Antibody variants against a GST N-terminal domain-containing protein

The target is a GST N-terminal domain-containing protein from Alphaproteobacteria. Its site combines a glutamate-rich helix, the loop after it, neighboring strands and the N-terminal tail. The binder is an antibody Fv with chains VH and VL. Every structure here is predicted, and the binding outcomes are computed from those structures, not measured.

Target sequence: MTETPFAPVLFLKAGCPFCMKVRLFLLEAGQLDGVVLREFAPGTEEETEIRGLLGPVVETVTFPAAELTPGSFTTESDAIVAHFAARAGVEPAALPTYQSYLNGVFKNLGALYRENMDLKKRLPPA

Starting design: VH: QVQLVQSGAEVKKPGASVKVSCKAFGYIFIKYINHWVRQAPGQGLEWVGWIYTNSGDTNYAQKFQGRVTMTRDTSISTAYMELSRLRSDDTAVYYCARYDYRYGNFDIWGQGTMVTVSS VL: DIQMTQSPSSVSASVGDRVTIACRASESIDKELNWYQQRPGKAPQLLIYAASSLASGVPSRFSGSGSGTDFTLTINSLQPEDFATYYCQQSKSSRRTFGGGTKLEIK

Predicted structure:
Amino acid sequence: MTETPFAPVLFLKAGCPFCMKVRLFLLEAGQLDGVVLREFAPGTEEETEIRGLLGPVVETVTFPAAELTPGSFTTESDAIVAHFAARAGVEPAALPTYQSYLNGVFKNLGALYRENMDLKKRLPPA
Amino acid sequence: QVQLVQSGAEVKKPGASVKVSCKAFGYIFIKYINHWVRQAPGQGLEWVGWIYTNSGDTNYAQKFQGRVTMTRDTSISTAYMELSRLRSDDTAVYYCARYDYRYGNFDIWGQGTMVTVSS
Amino acid sequence: DIQMTQSPSSVSASVGDRVTIACRASESIDKELNWYQQRPGKAPQLLIYAASSLASGVPSRFSGSGSGTDFTLTINSLQPEDFATYYCQQSKSSRRTFGGGTKLEIK
């Protein structure tokens, strides 16, 4: 049997603010080189493939997703960050670029997304 | 022992169909994607397509769209590839391979099935 | 589809030589490139994954490098068992494509 050494695997959706949250944390924490990235663009065959991979192993397929240890999958971005923060001995609150993203672009995008969804619910059917 | 075992060589006439089987041993079949790759005599490797062994969903190379059908039987851990309307340029060794999603590679290969198409 | 171009198509070398094989992708595939070794009459076997990582049991005389579009496989101090055909393969796209192969022959 040909075996490859395990490294954590991250499944990332392009354009996703939560996926960028994890990627940015890992970059600033110096942990990005230690993970395997499986990134896809929405609406592509790669998305279909990755969702098919995850379907049997997570309750609901959302992104980011990670295999943090062999056979152990999670879909919560804060849990993923916490896992790597603990391993690296890094406090996320002490990372200025990560915090700037969280309190700026990430927060604002979340607010705009929620406003957009609320506005769509008020639109009459076509 | 982890391995993929394929069905035996086939000789076919143009216009016929062939169905090649690929039985998995020593691992959990539905956890992996099964790929099919062919190699014409003296030529390189050509990707044919893949099947999710769990769901049965497929993706085929455009060249084979409309002529290839990939299926599986999870109760016997076996994947199948059927190629119809055979032509002489379909003569090749057909391999099945297990896809390792972690690194995006084919880590286990079947022994190959020679399909000869001659008039 | 992502086109994979290997060069040279064949190379003659002697036992003990150093050989370098190139692979170029038509667009960036980051480090999602694999190398396979195929001996005559046998199925391909994984040699290198993620551009530079050796598969289990592969001798250290094999090495891979590159990122983006340009990749190389290097074999230091060729052994008799290394005379085979070598293929690169990209895994960035779900439509996995292979290079045309490089046949390594004994001089």

Numbering is sequential along each chain. Binder residues are marked VH or VL, and unmarked residues belong to the target. Each variant is compared with its parent, the best design so far.

1. VH Tyr103Leu with VL Ser94Val is computed to be unfavorable. In the parent, VH Tyr103 in CDR-H3 lies against Thr4 and Val36 and hydrogen-bonds to the backbone of Pro5 and Ala7. VL Ser94 in CDR-L3 hydrogen-bonds to Glu46 and Glu49. Both edits remove a hydroxyl, but the variant has no reliably predicted pose, and neither can be blamed alone.

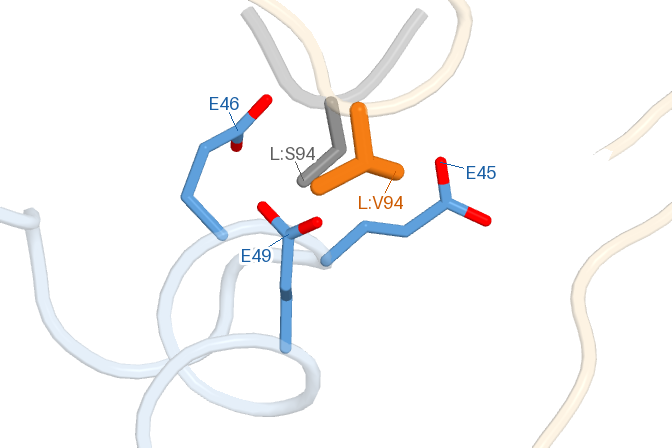
VL Ser94Val, with the old side chain in gray, the new one in orange, and target Glu45, Glu46 and Glu49 in blue. Dashes in these pictures mark polar contacts in a single prediction; only those that persist from model to model count as bonds in the text.

2. At the same positions, VH Tyr103His with VL Ser94Asp is also computed to be unfavorable. The complex is too uncertain to assign new contacts. Aspartate would bring a negative charge close to Glu45, Glu46 and Glu49, so repulsion is plausible, although the histidine may contribute.

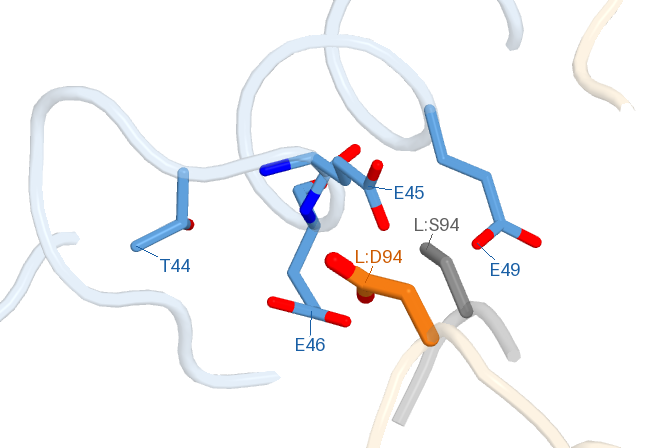
VL Ser94Asp, overlaid on the parent's pose, with target Thr44, Glu45, Glu46 and Glu49.

3. Pairing VH Tyr52Asp with VL Ser93Thr gives an unfavorable computed result. VH Tyr52 in CDR-H2 rests on Gly52 and Leu53 and hydrogen-bonds to the Leu53 backbone, while VL Ser93 bonds to Glu46. No dependable pose emerges for the variant. A carboxylate may suit this acidic helix poorly, but that edit is not isolated.

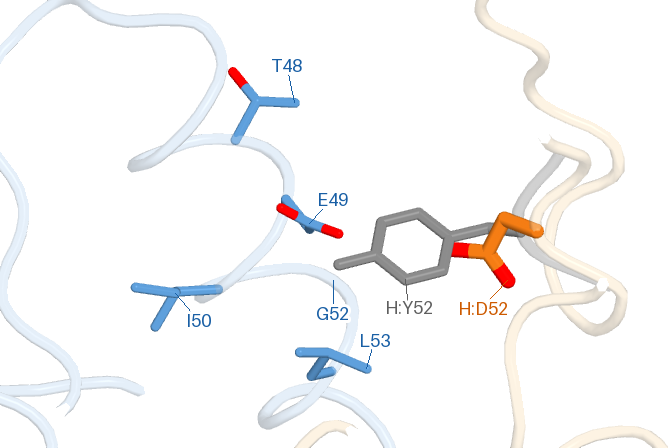
VH Tyr52Asp beside target Thr48, Glu49, Gly52 and Leu53.

4. VL Arg95Thr, in CDR-L3, is computed to be unfavorable. The parent's arginine lies along Glu45 and forms a salt bridge with it. Threonine has neither the reach nor the charge for this, a likely explanation, though the variant's placement is uncertain.

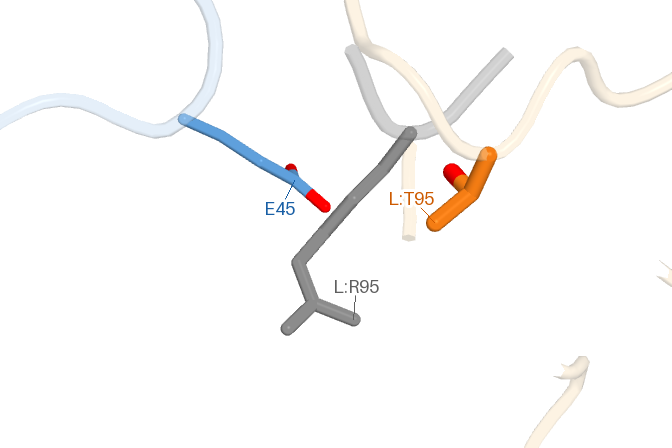
VL Arg95Thr beside target Glu45.

5. VH Tyr52Ile is computed to be strongly favorable and becomes the parent. Isoleucine gives up the tyrosine's contacts with Leu53, keeps Gly52 and adds Thr48, which VH Asp57 now also touches. Elsewhere, VH Tyr103 leaves Val36 and VL Ser56 stops packing against Glu3. The smaller side chain may let CDR-H2 settle better on the helix, outweighing a lost hydrogen bond.

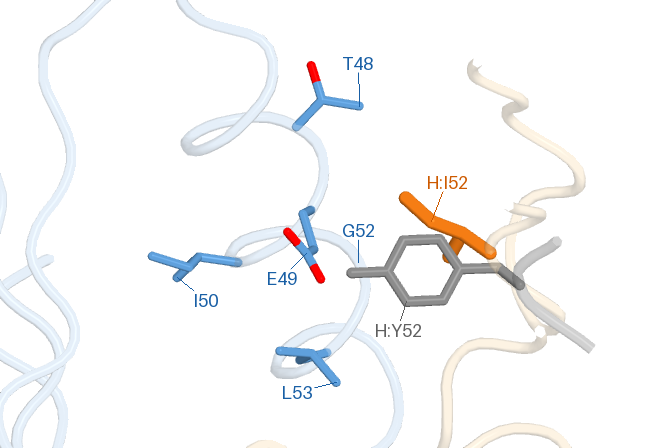
VH Tyr52Ile with target Thr48, Glu49, Gly52 and Leu53.

6. For VL Ser94Arg, the computed effect is strongly unfavorable. In this parent, the serine hydrogen-bonds to Glu46 through both backbone and side chain. A positive charge might seem suited to the surrounding glutamates, yet the variant cannot be placed reliably. The position may have too little room for arginine.

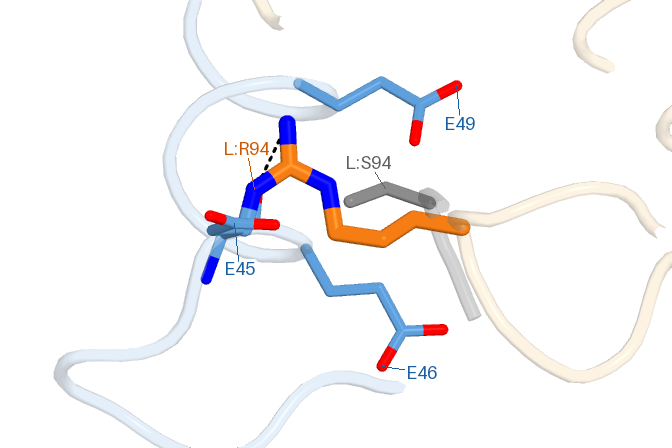
VL Ser94Arg with target Glu45, Glu46 and Glu49.

7. VH Asn54Tyr, in CDR-H2, is computed to be favorable and is carried forward. Asparagine touches only Pro56, whereas tyrosine covers Gly55 as well, where the helix ends. Glycine leaves its backbone exposed and proline offers a nonpolar ring, so together they probably make a good seat for an aromatic face.

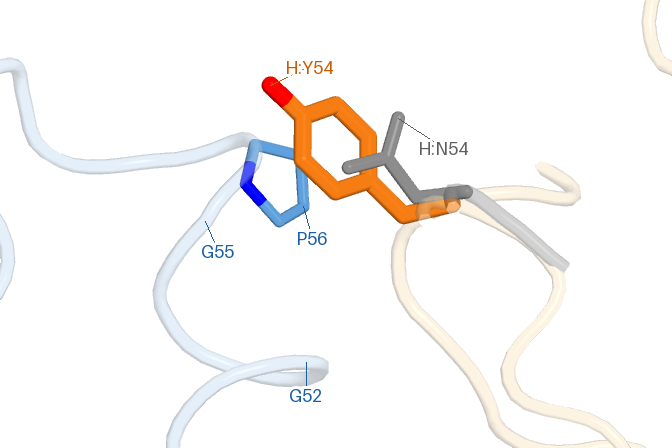
VH Asn54Tyr with target Gly52, Gly55 and Pro56.

8. VH Tyr54Phe is computed to be neutral, so the tyrosine stays. Phenylalanine covers Gly55 and Pro56 in the same way, although VH Ile52 loses a contact with Glu49. The ring appears to matter more than its hydroxyl.

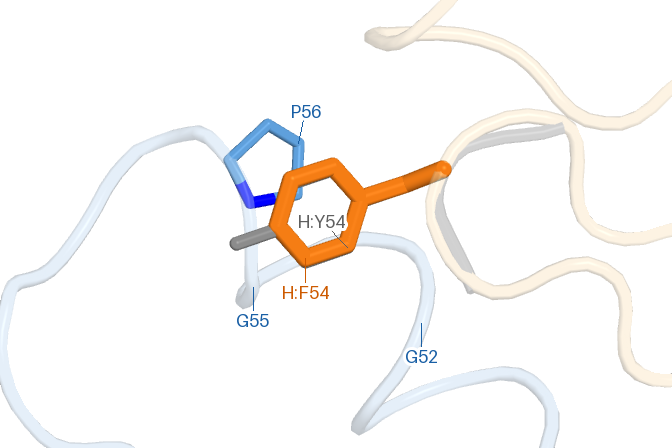
VH Tyr54Phe with target Gly52, Gly55 and Pro56.

9. VL Ser56Asn, in CDR-L2, makes little computed difference and is not kept. The parent's serine only grazes Thr2, while asparagine lies against Glu3 and hydrogen-bonds to its backbone. The added contacts bring no clear benefit, perhaps because the end of the target chain is mobile.

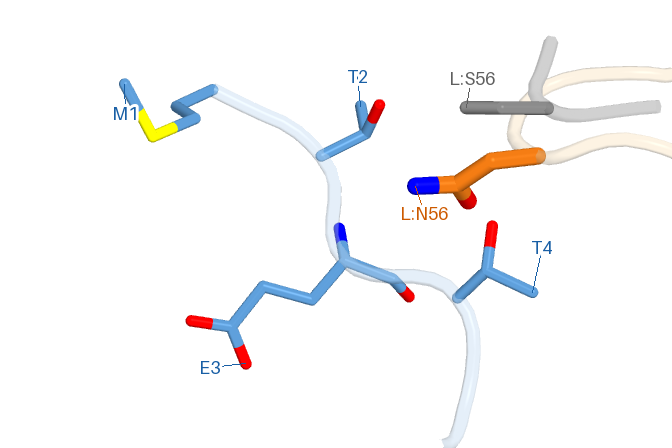
VL Ser56Asn beside target Met1, Thr2, Glu3 and Thr4.

10. VL Ser94Lys is computed to be strongly unfavorable. Lysine touches Glu46 and forms a salt bridge with Glu49, but it loses the serine's hydrogen bonds to Glu46 and brings its charge near Arg38. Other contacts shift too: VH Tyr99 gains a bond to Glu49, while VH Trp50 loses its packing there. The new salt bridge apparently cannot repay the lost bonds and nearby like charge.

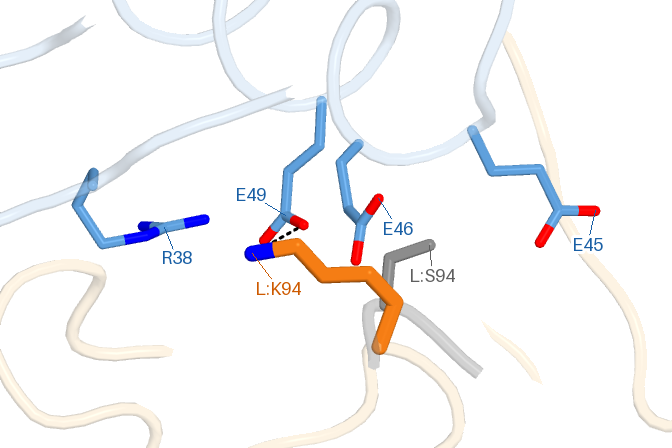
VL Ser94Lys with target Arg38, Glu45, Glu46 and Glu49.

11. Together, VH Tyr103Thr and VH Asn105Ala in CDR-H3 are computed to be favorable, and both enter the parent. The tyrosine's backbone bonds to Thr4 and Pro5 disappear, and threonine merely brushes Arg38. VH position 105 has no persistent target contact before or after, and VH Trp50 loses its contact with Glu49. These contacts do not explain the gain, and neither edit can take sole credit.

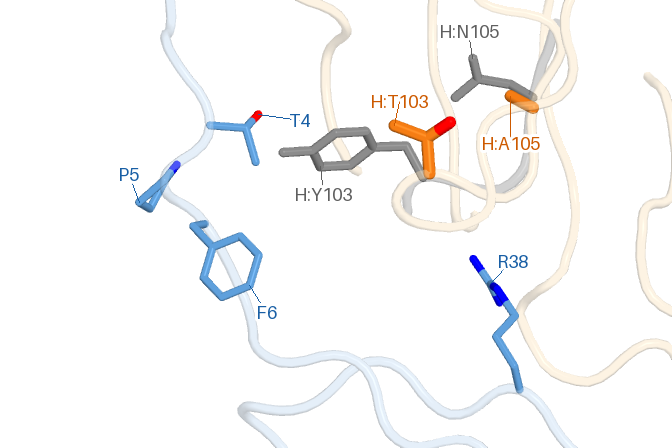
VH Tyr103Thr and VH Asn105Ala with target Thr4, Pro5, Phe6 and Arg38.

12. The computed outcome of VH Ile52Leu with VH Asp57Leu is neutral, and the parent stands. VH Ile52 contacts Thr48, Glu49 and Gly52, of which leucine keeps only Gly52. VH Leu57 scarcely reaches Thr48, where the aspartate rested. VH Trp50 regains Glu49, and VL Ser94 trades a bond to Glu46 for one to Glu49, so gains and losses may balance.

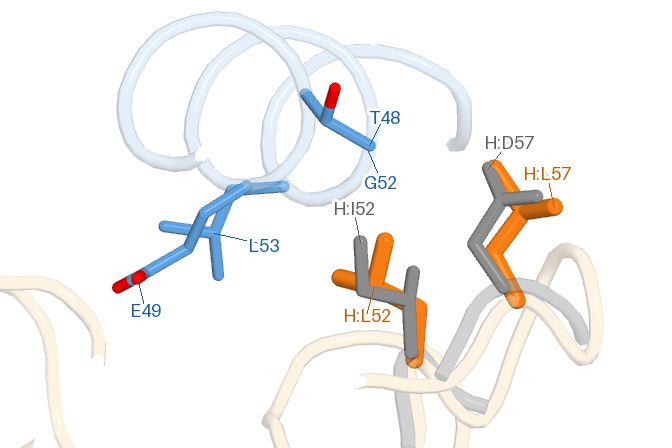
VH Ile52Leu and VH Asp57Leu with target Thr48, Glu49, Gly52 and Leu53.

13. VH Gly104Arg with VL Ser94Arg is computed to be strongly unfavorable. In the parent, VH Gly104 in CDR-H3 lightly touches Arg38 and VL Ser94 holds Glu46; the variant yields no trustworthy pose. Arginine beside Arg38 could be repelled, but variant 6 suggests that the VL edit alone could account for the result.

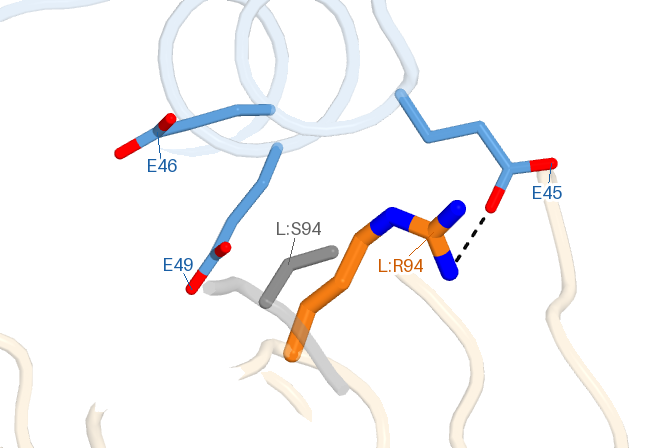
VL Ser94Arg beside target Glu45, Glu46 and Glu49.

14. VH Tyr54Phe, now made on the parent with the edited CDR-H3, is again computed to be neutral and is not adopted. Either ring sits on Gly55 and Pro56, supporting the inference that the hydroxyl is dispensable.

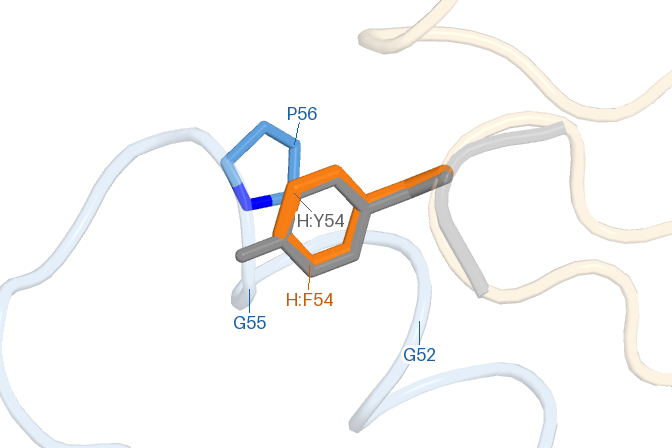
VH Tyr54Phe beside target Gly52, Gly55 and Pro56.

15. Combining VH Asn59Arg in CDR-H2 with VL Tyr49Asp in the framework is computed to be neutral, leaving the parent in place. Arginine replaces a hydrogen bond to Glu45 with a salt bridge, while VL Arg95 loses its packing on that glutamate. The aspartate drops the tyrosine's faint contact with Thr4. Another arginine at Glu45 may add little, or the edits may offset each other.

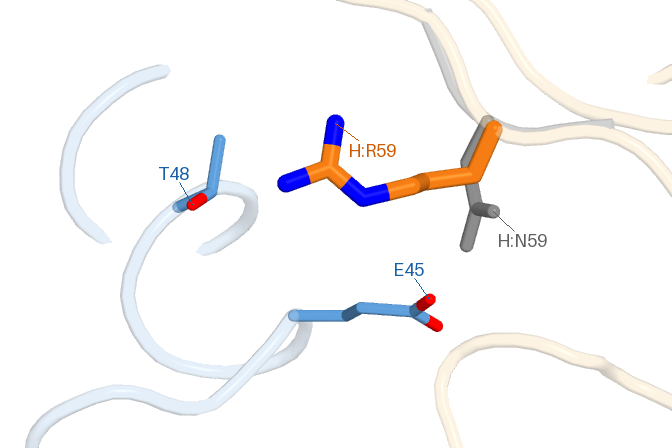
VH Asn59Arg with target Glu45 and Thr48.

16. VH Gly104Met is computed to be unfavorable. Methionine presses against Arg38, which glycine hardly reaches, and VH Tyr99 gains a hydrogen bond there. However, Arg38 loses its salt bridge with VL Glu32 and its bond to the VH Tyr101 backbone. The added bulk seems to displace polar interactions worth more than the new contacts.

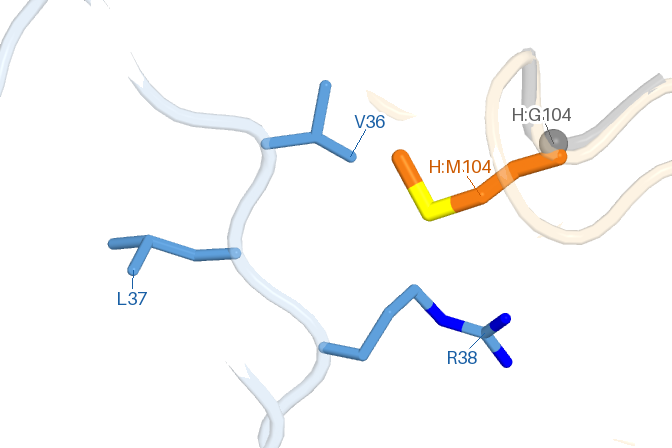
VH Gly104Met with target Val36, Leu37 and Arg38.

17. With VH Ile52Thr, computed binding is essentially unchanged, and isoleucine is retained. Threonine keeps Gly52 but loses Thr48 and Glu49, while VH Trp50 picks up Glu45 and Glu49, possibly compensating. Modest size may matter more here than a wholly nonpolar side chain.

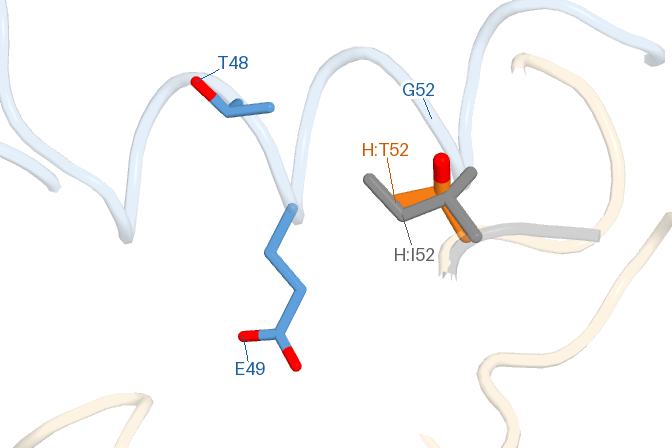
VH Ile52Thr with target Thr48, Glu49 and Gly52.

The best design overall is variant 11, which carries VH Tyr52Ile, VH Asn54Tyr, VH Tyr103Thr and VH Asn105Ala with VL unchanged. It is computed to be far more favorable than the start, and its interface is predicted with confidence.

Final design: VH: QVQLVQSGAEVKKPGASVKVSCKAFGYIFIKYINHWVRQAPGQGLEWVGWIITYSGDTNYAQKFQGRVTMTRDTSISTAYMELSRLRSDDTAVYYCARYDYRTGAFDIWGQGTMVTVSS VL: DIQMTQSPSSVSASVGDRVTIACRASESIDKELNWYQQRPGKAPQLLIYAASSLASGVPSRFSGSGSGTDFTLTINSLQPEDFATYYCQQSKSSRRTFGGGTKLEIK

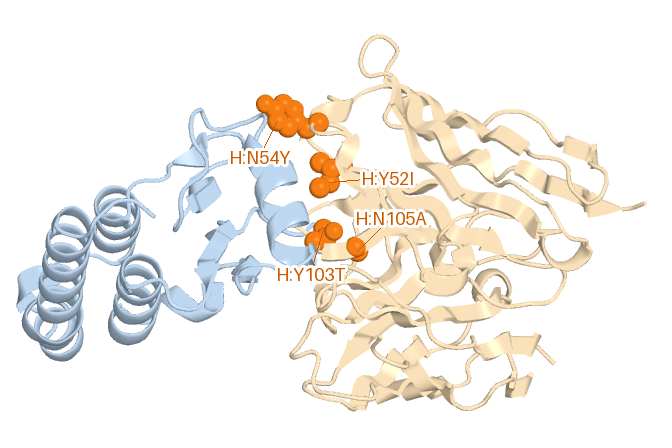
The final complex, with the target in pale blue, the binder in pale orange, and side chains that differ from the start as orange spheres.

Along the acidic helix, the predictions favor arginines at VL 95 and VL 96, paired with Glu45 and Glu49, although only the former is tested by an edit. Beside them, they favor a small hydrogen-bonding serine at VL 94 facing Glu46. Farther along, they favor a compact, uncharged side chain at VH 52 over Gly52, such as isoleucine or threonine, and an aromatic ring at VH 54 over Gly55 and Pro56.

On the strands, the modelled interface rests on residues that are never varied: VH Tyr101 against Val9 and Phe11, VH Arg102 paired with Glu67, and VL Glu32 paired with Arg38. Nearby, the predictions favor glycine at VH 104, with VH Thr103 and VH Ala105 supported only as a pair.

They disfavor long cationic side chains at VL 94, threonine in place of VL Arg95, and bulk at VH 104. Aspartate at VH 52 or VL 94 is also suspect, though seen only in paired edits. Extra contact with the N-terminal tail brings no clear predicted gain.